Interviewer: The target is a VCBS repeat-containing protein from Flavobacteriaceae.

Target sequence: MKALNSKEEFGEEELNICKEQSENGIIFETCLKQYDLFSLKSPTGDTLYKNDNNPSEYLLTDFNEDGYLDIELHFMTNVPGVNELLIFDPELKSFTEIENFSNFPSSLKINGTDLFYSYHRSGCADANWDSDLFYLKENKAIKIGNIHTIECDNENDNGIYIYKVNGENKKQIKLIQIEKKDFDNKWDFIEKYWTENYKEFK

Starting minibinder: SRFPGFDLDELARYASDDYDDFGDQRDYQKAMNRLIKELAKDPELKRELREIQRKYRKGGPGVYRDVVDLARQ

Designer: All structures and outcomes here are computer predictions, untested by experiment.

Interviewer: Are glutamine in place of the binder's Arg34 and aspartate in place of its Tyr64 likely to reinforce the interaction?

Designer: No, they likely undermine it badly. Gln34 gains a hydrogen bond to the target's Asp52 backbone, but Asp64 gives up the tyrosine's contact with target Thr77 and backbone bond to Asn78. Neither replacement can be blamed alone.

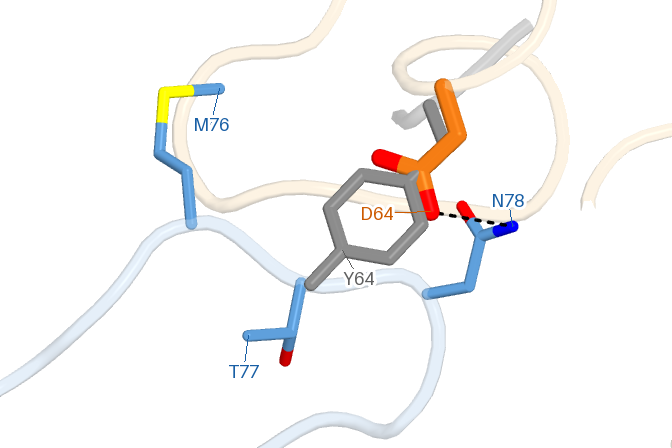
Aspartate in place of Tyr64 near target Thr77 and Asn78, with the old side chain gray, the new orange and the target blue. These views use one predicted model apiece and draw its polar contacts as dashes; a bond that most other predictions lack is treated as absent in the text.

Interviewer: Is binding preserved, improved or reduced with arginine in place of Lys46, methionine in place of Gln53, leucine in place of Val63 and aspartate in place of Tyr64?

Designer: Predicted binding is sharply reduced. The design has no reliable placement, so the cause is unclear, though methionine cannot reproduce Gln53's hydrogen bonds to target Gln34 and Tyr35.

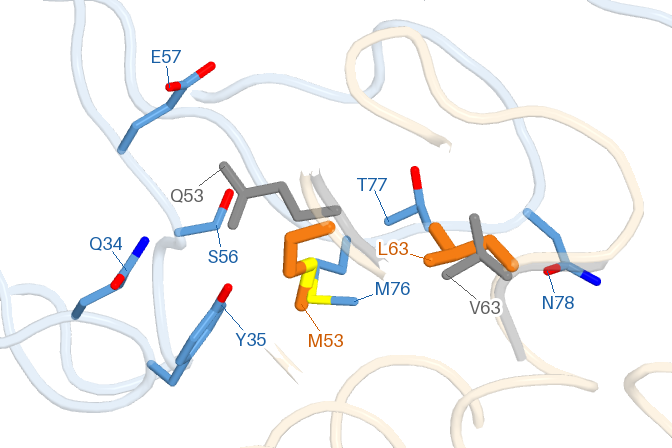
Methionine in place of Gln53 and leucine in place of Val63, overlaid on the earlier pose near target Tyr35 and Met76.

Interviewer: Do arginine in place of Lys46 and phenylalanine in place of Val63 hurt or help?

Designer: They are predicted to help, and this design becomes the incumbent. Arg46 stays against target Tyr35, without the lysine's salt bridge to Glu14. Phe63 keeps the valine's contacts with target Met76, Thr77 and Asn78, and its larger ring may cover them better.

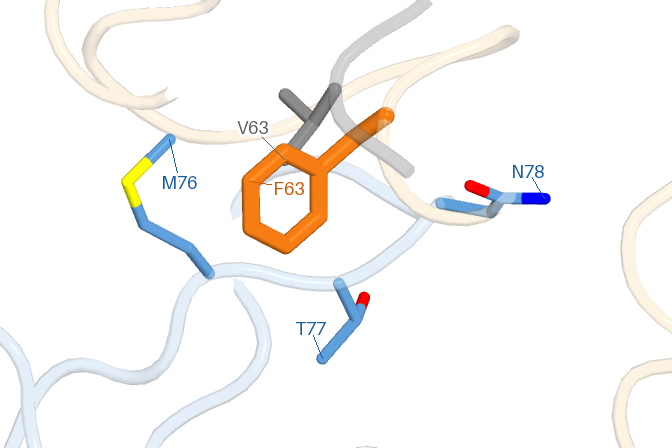
Phenylalanine in place of Val63 beside target Met76, Thr77 and Asn78.

Interviewer: What do leucine in place of Lys37 and leucine in place of Tyr64 do to affinity?

Designer: They greatly lower predicted affinity. Leu37 still meets target Tyr35 and Asn54 but cannot donate the lysine's hydrogen bond to the Asp52 backbone. The binder shifts, and its Ala15 and position 64 lose their backbone bonds to target Asn78.

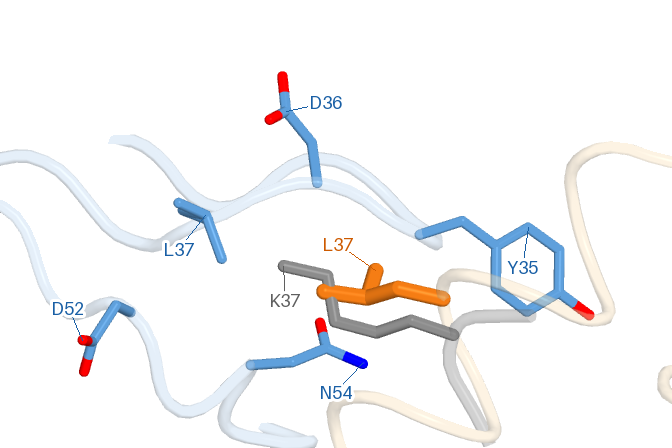
Leucine in place of Lys37 among target Tyr35, Asp52 and Asn54.

Interviewer: Are isoleucine in place of Arg50 and lysine in place of Gly62 likely to strengthen the interaction?

Designer: No, they likely weaken it severely. Ile50 rests against target Glu12 and Tyr35 more fully than the arginine did, but Lys62 finds no lasting partner, and the binder's Arg26 loses its bond to target Ser102. Perhaps the loop needs glycine's flexibility.

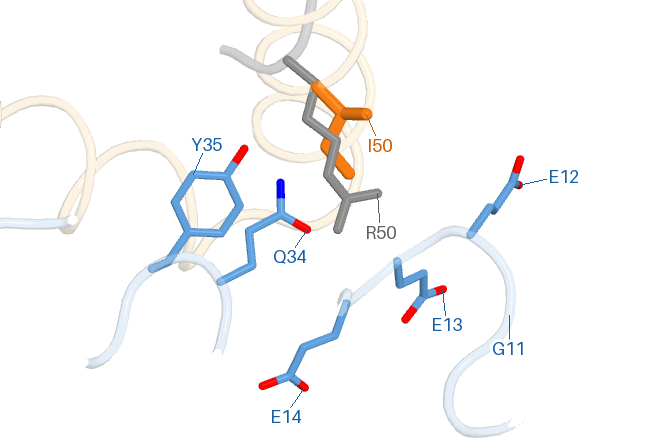
Isoleucine in place of Arg50 near target Glu12 and Tyr35.

Interviewer: How does binding fare with tryptophan in place of Gln25 and leucine in place of Gly59?

Designer: It is predicted to fall steeply. Gln25 only grazed target Val79, while Trp25 reaches Phe75, Val82 and Ser102, and Leu59 meets target Tyr35. But the binder moves, losing contacts with target Asn53 and Thr77. The added bulk may not fit the earlier arrangement.

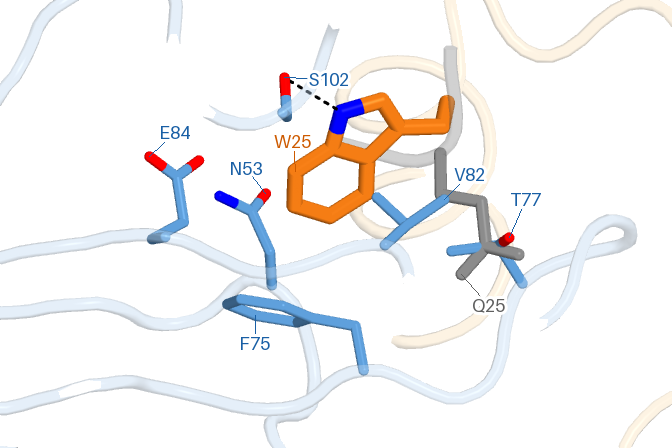
Tryptophan in place of Gln25 near target Phe75, Val82 and Ser102, with the old binder overlaid on the new pose.

Interviewer: Would asparagine in place of Phe22 and asparagine in place of Tyr64 help or hurt?

Designer: They hurt, by prediction. Phe22, on the second helix, lay against target Val79, Asn103, Pro105 and His120, a patch suited to a nonpolar ring. The small, polar Asn22 leaves it. Asn64 holds target Asn78 but lets go of Thr77.

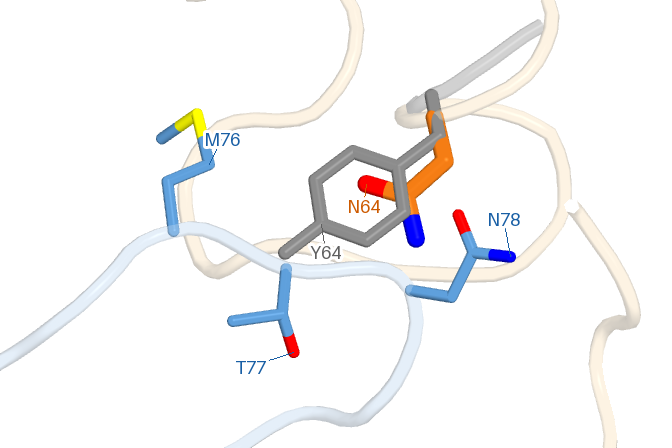
Asparagine in place of Tyr64 beside target Thr77 and Asn78.

Interviewer: What happens to affinity with valine in place of Gln25, glutamate in place of Lys37, alanine in place of Arg54 and leucine in place of Tyr64?

Designer: Predicted affinity drops heavily, with no trustworthy pose to inspect. Reversing the binder's charge at position 37, near target Asp36 and Asp52, is one plausible cause.

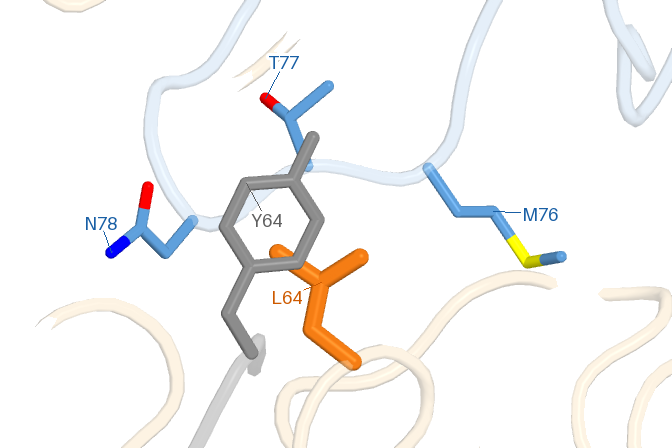
Leucine in place of Tyr64 near target Met76, Thr77 and Asn78.

Interviewer: Is the interaction likely to gain from asparagine in place of Gln25, phenylalanine in place of Ala40, tyrosine in place of Arg54 and phenylalanine in place of Lys58?

Designer: No, it likely suffers badly. Phe40 only brushes target Tyr35, where the alanine sat snugly, and the other replacements find no stable partner. The binder's Ile36, Lys37 and Arg46 also leave Tyr35, suggesting that the bulkier Phe40 pries this region apart.

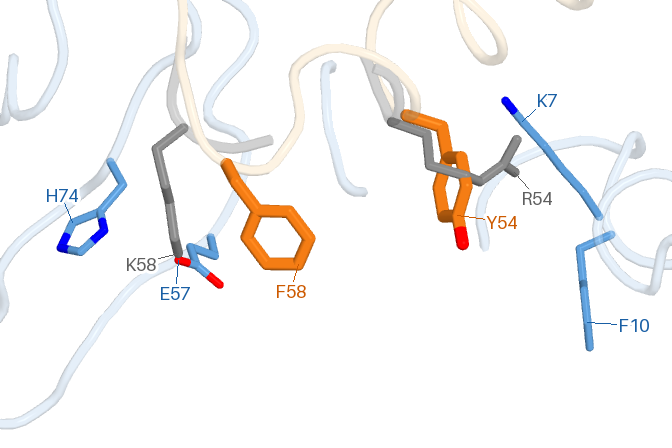
Phenylalanine in place of Lys58 and tyrosine in place of Arg54, with target Lys7, Phe10, Glu57 and His74.

Interviewer: Do aspartate in place of Arg50 and alanine in place of Arg54 preserve, improve or reduce binding?

Designer: Predicted binding is about preserved, and the incumbent stays. Asp50 adds hydrogen bonds to target Gln34 and Tyr35, while the binder's Gln53 loses its own to Tyr35, perhaps an even trade. Ala54, like the arginine, has no consistent partner.

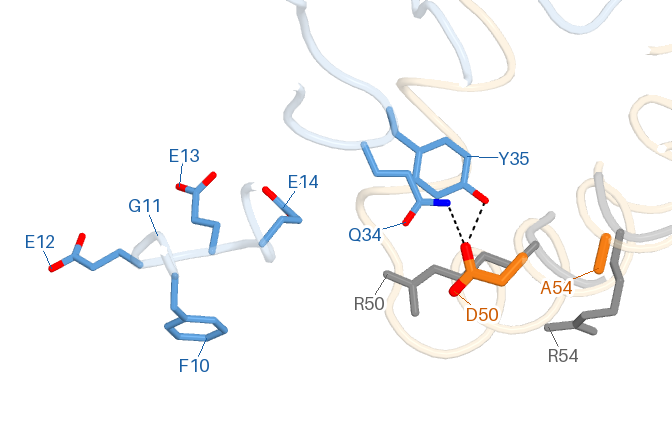
Aspartate in place of Arg50 and alanine in place of Arg54, with target Glu14, Gln34 and Tyr35.

Interviewer: Tell me whether leucine in place of Arg26 and tyrosine in place of Phe63 hurt or help.

Designer: They help in the prediction, giving a new incumbent. Leu26 trades a hydrogen bond to target Ser102 for contact with Val82 and Asn103, plausibly extending the nonpolar surface beside the binder's Phe22. Tyr63 keeps the phenylalanine's partners, with no bond evident from its hydroxyl.

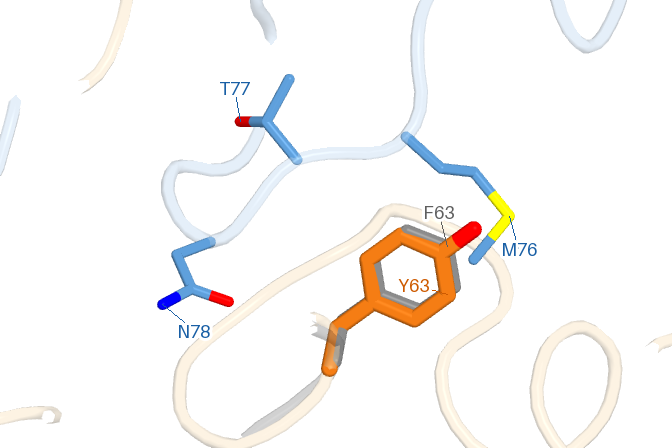
Tyrosine in place of Phe63 beside target Met76, Thr77 and Asn78.

Interviewer: How does affinity respond to tyrosine in place of Gln25, glutamine in place of Asn33, methionine in place of Ile36 and aspartate in place of Tyr64?

Designer: Predicted affinity rises, and all four carry forward. Unlike the glancing glutamine, Tyr25 lies against target Asn78 and Val79, hydrogen bonding to their backbone and to Thr77. The longer Gln33 swaps bonds to target Asn53 for bonds to Asn54 and the Met76 backbone. Met36 loosens contact with target Tyr35, and Asp64 leaves Thr77 but holds Asn78. That aspartate also featured in losing designs, so its effect may depend on its company.

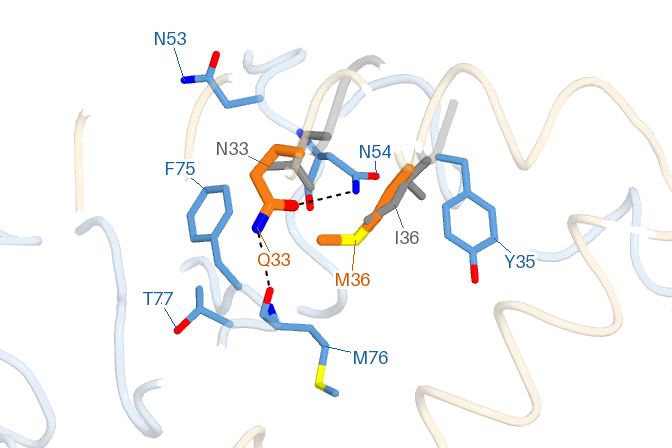
Glutamine in place of Asn33 and methionine in place of Ile36 near target Tyr35, Asn54 and Met76.

Interviewer: Are glutamate in place of Ala40 and serine in place of Asp64 likely to reinforce the interaction?

Designer: No, they likely undermine it greatly. Ser64 adds a hydrogen bond to target Asn78. Glu40 bonds to target Asn54, but abandons Tyr35 and approaches Asp36, which probably repels it. The binder's Gln33 loses target Asn54, and Tyr25 its bond to Thr77.

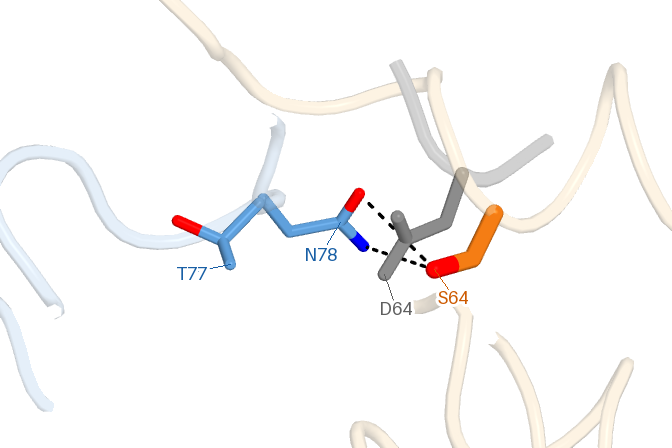
Serine in place of Asp64 beside target Thr77 and Asn78.

Interviewer: Where does binding go with proline in place of Leu26 and glutamate in place of Ala31?

Designer: Far down in the prediction, with no dependable pose. Ala31 had no firm partner, whereas Leu26 rested against target Ser102 and Asn103. Proline lacks the backbone hydrogen a helix needs, so it may distort this central helix.

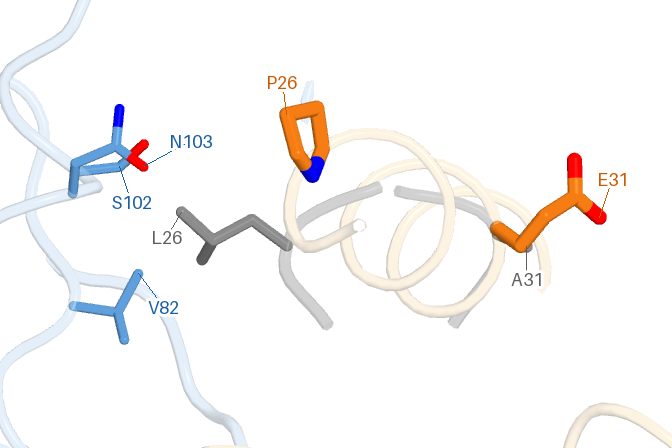
Proline in place of Leu26 and glutamate in place of Ala31, overlaid on the earlier pose near target Ser102 and Asn103.

Interviewer: Do tryptophan in place of Tyr19, tyrosine in place of Phe22, arginine in place of Tyr25 and isoleucine in place of Pro61 hurt or help?

Designer: They are predicted to hurt considerably. Trp19 loses the bond to the target's Arg121 backbone, though Ile61 still meets that residue. Tyr22 retains only target His120, perhaps because its hydroxyl suits the patch poorly, and Arg25 keeps none of Tyr25's contacts.

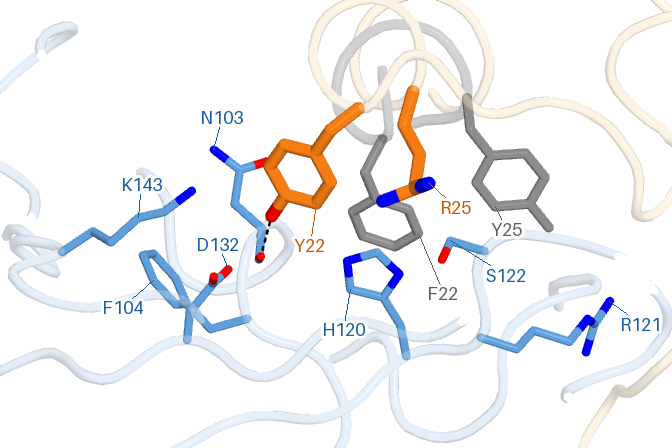
Tyrosine in place of Phe22 and arginine in place of Tyr25 near target Asn103, His120 and Arg121.

Interviewer: What do valine in place of Phe22, valine in place of Tyr25, asparagine in place of Gln33 and glutamate in place of Ala40 do to affinity?

Designer: They lower predicted affinity substantially, and the binder shifts. Val22 keeps the phenylalanine's partners, but Val25 touches only target Thr77, and Asn33 just skims target Asn53 and Asn54. The hydrogen bonds from both positions vanish, and Glu40 leaves target Tyr35.

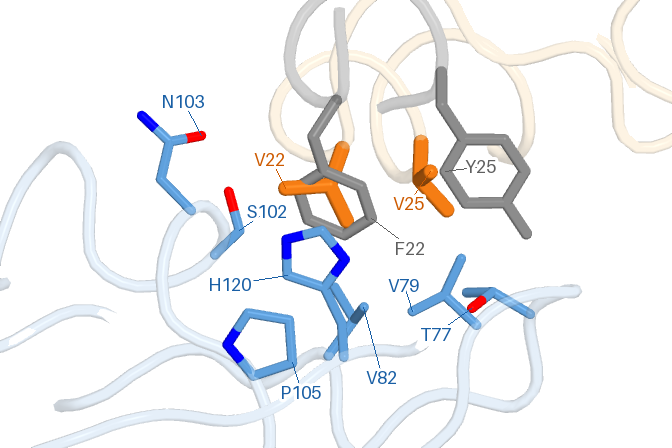
Valine in place of Phe22 and valine in place of Tyr25 near target Thr77, Val79 and Pro105.

Interviewer: Which design is best overall?

Designer: The incumbent carrying Tyr25, Leu26, Gln33, Met36, Arg46, Tyr63 and Asp64. It is predicted to bind far better than the start, with a confidently modelled interface.

Its sequence: SRFPGFDLDELARYASDDYDDFGDYLDYQKAMQRLMKELAKDPELRRELREIQRKYRKGGPGYDRDVVDLARQ

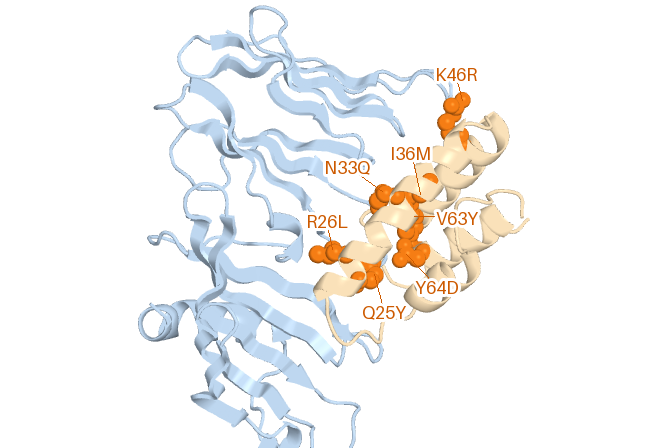
The final complex, with the target pale blue, the binder pale orange and side chains differing from the start as orange spheres.

Interviewer: What does this target want from a binder?

Designer: Replacements came in groups, so individual preferences are inferences. The predictions favor gripping the target's Met76 to Val79 loop with the binder's Tyr25, a ring at 63, Gln33, and backbone bonds from Ala15, Gly60 and positions 63 and 64. They favor nonpolar Phe22 and Leu26 near target Val79, Asn103 and Pro105, and the binder's Asp17 paired with target Arg121. Around target Tyr35, they favor a small Ala40, a positive Lys37 and a hydrogen-bonding Gln53.

They disfavor polar side chains at binder position 22, proline at 26, acids at 37 or 40, and bulk at 40 or in place of Gly59 and Gly62. New contacts that come with a displaced binder do not appear to pay.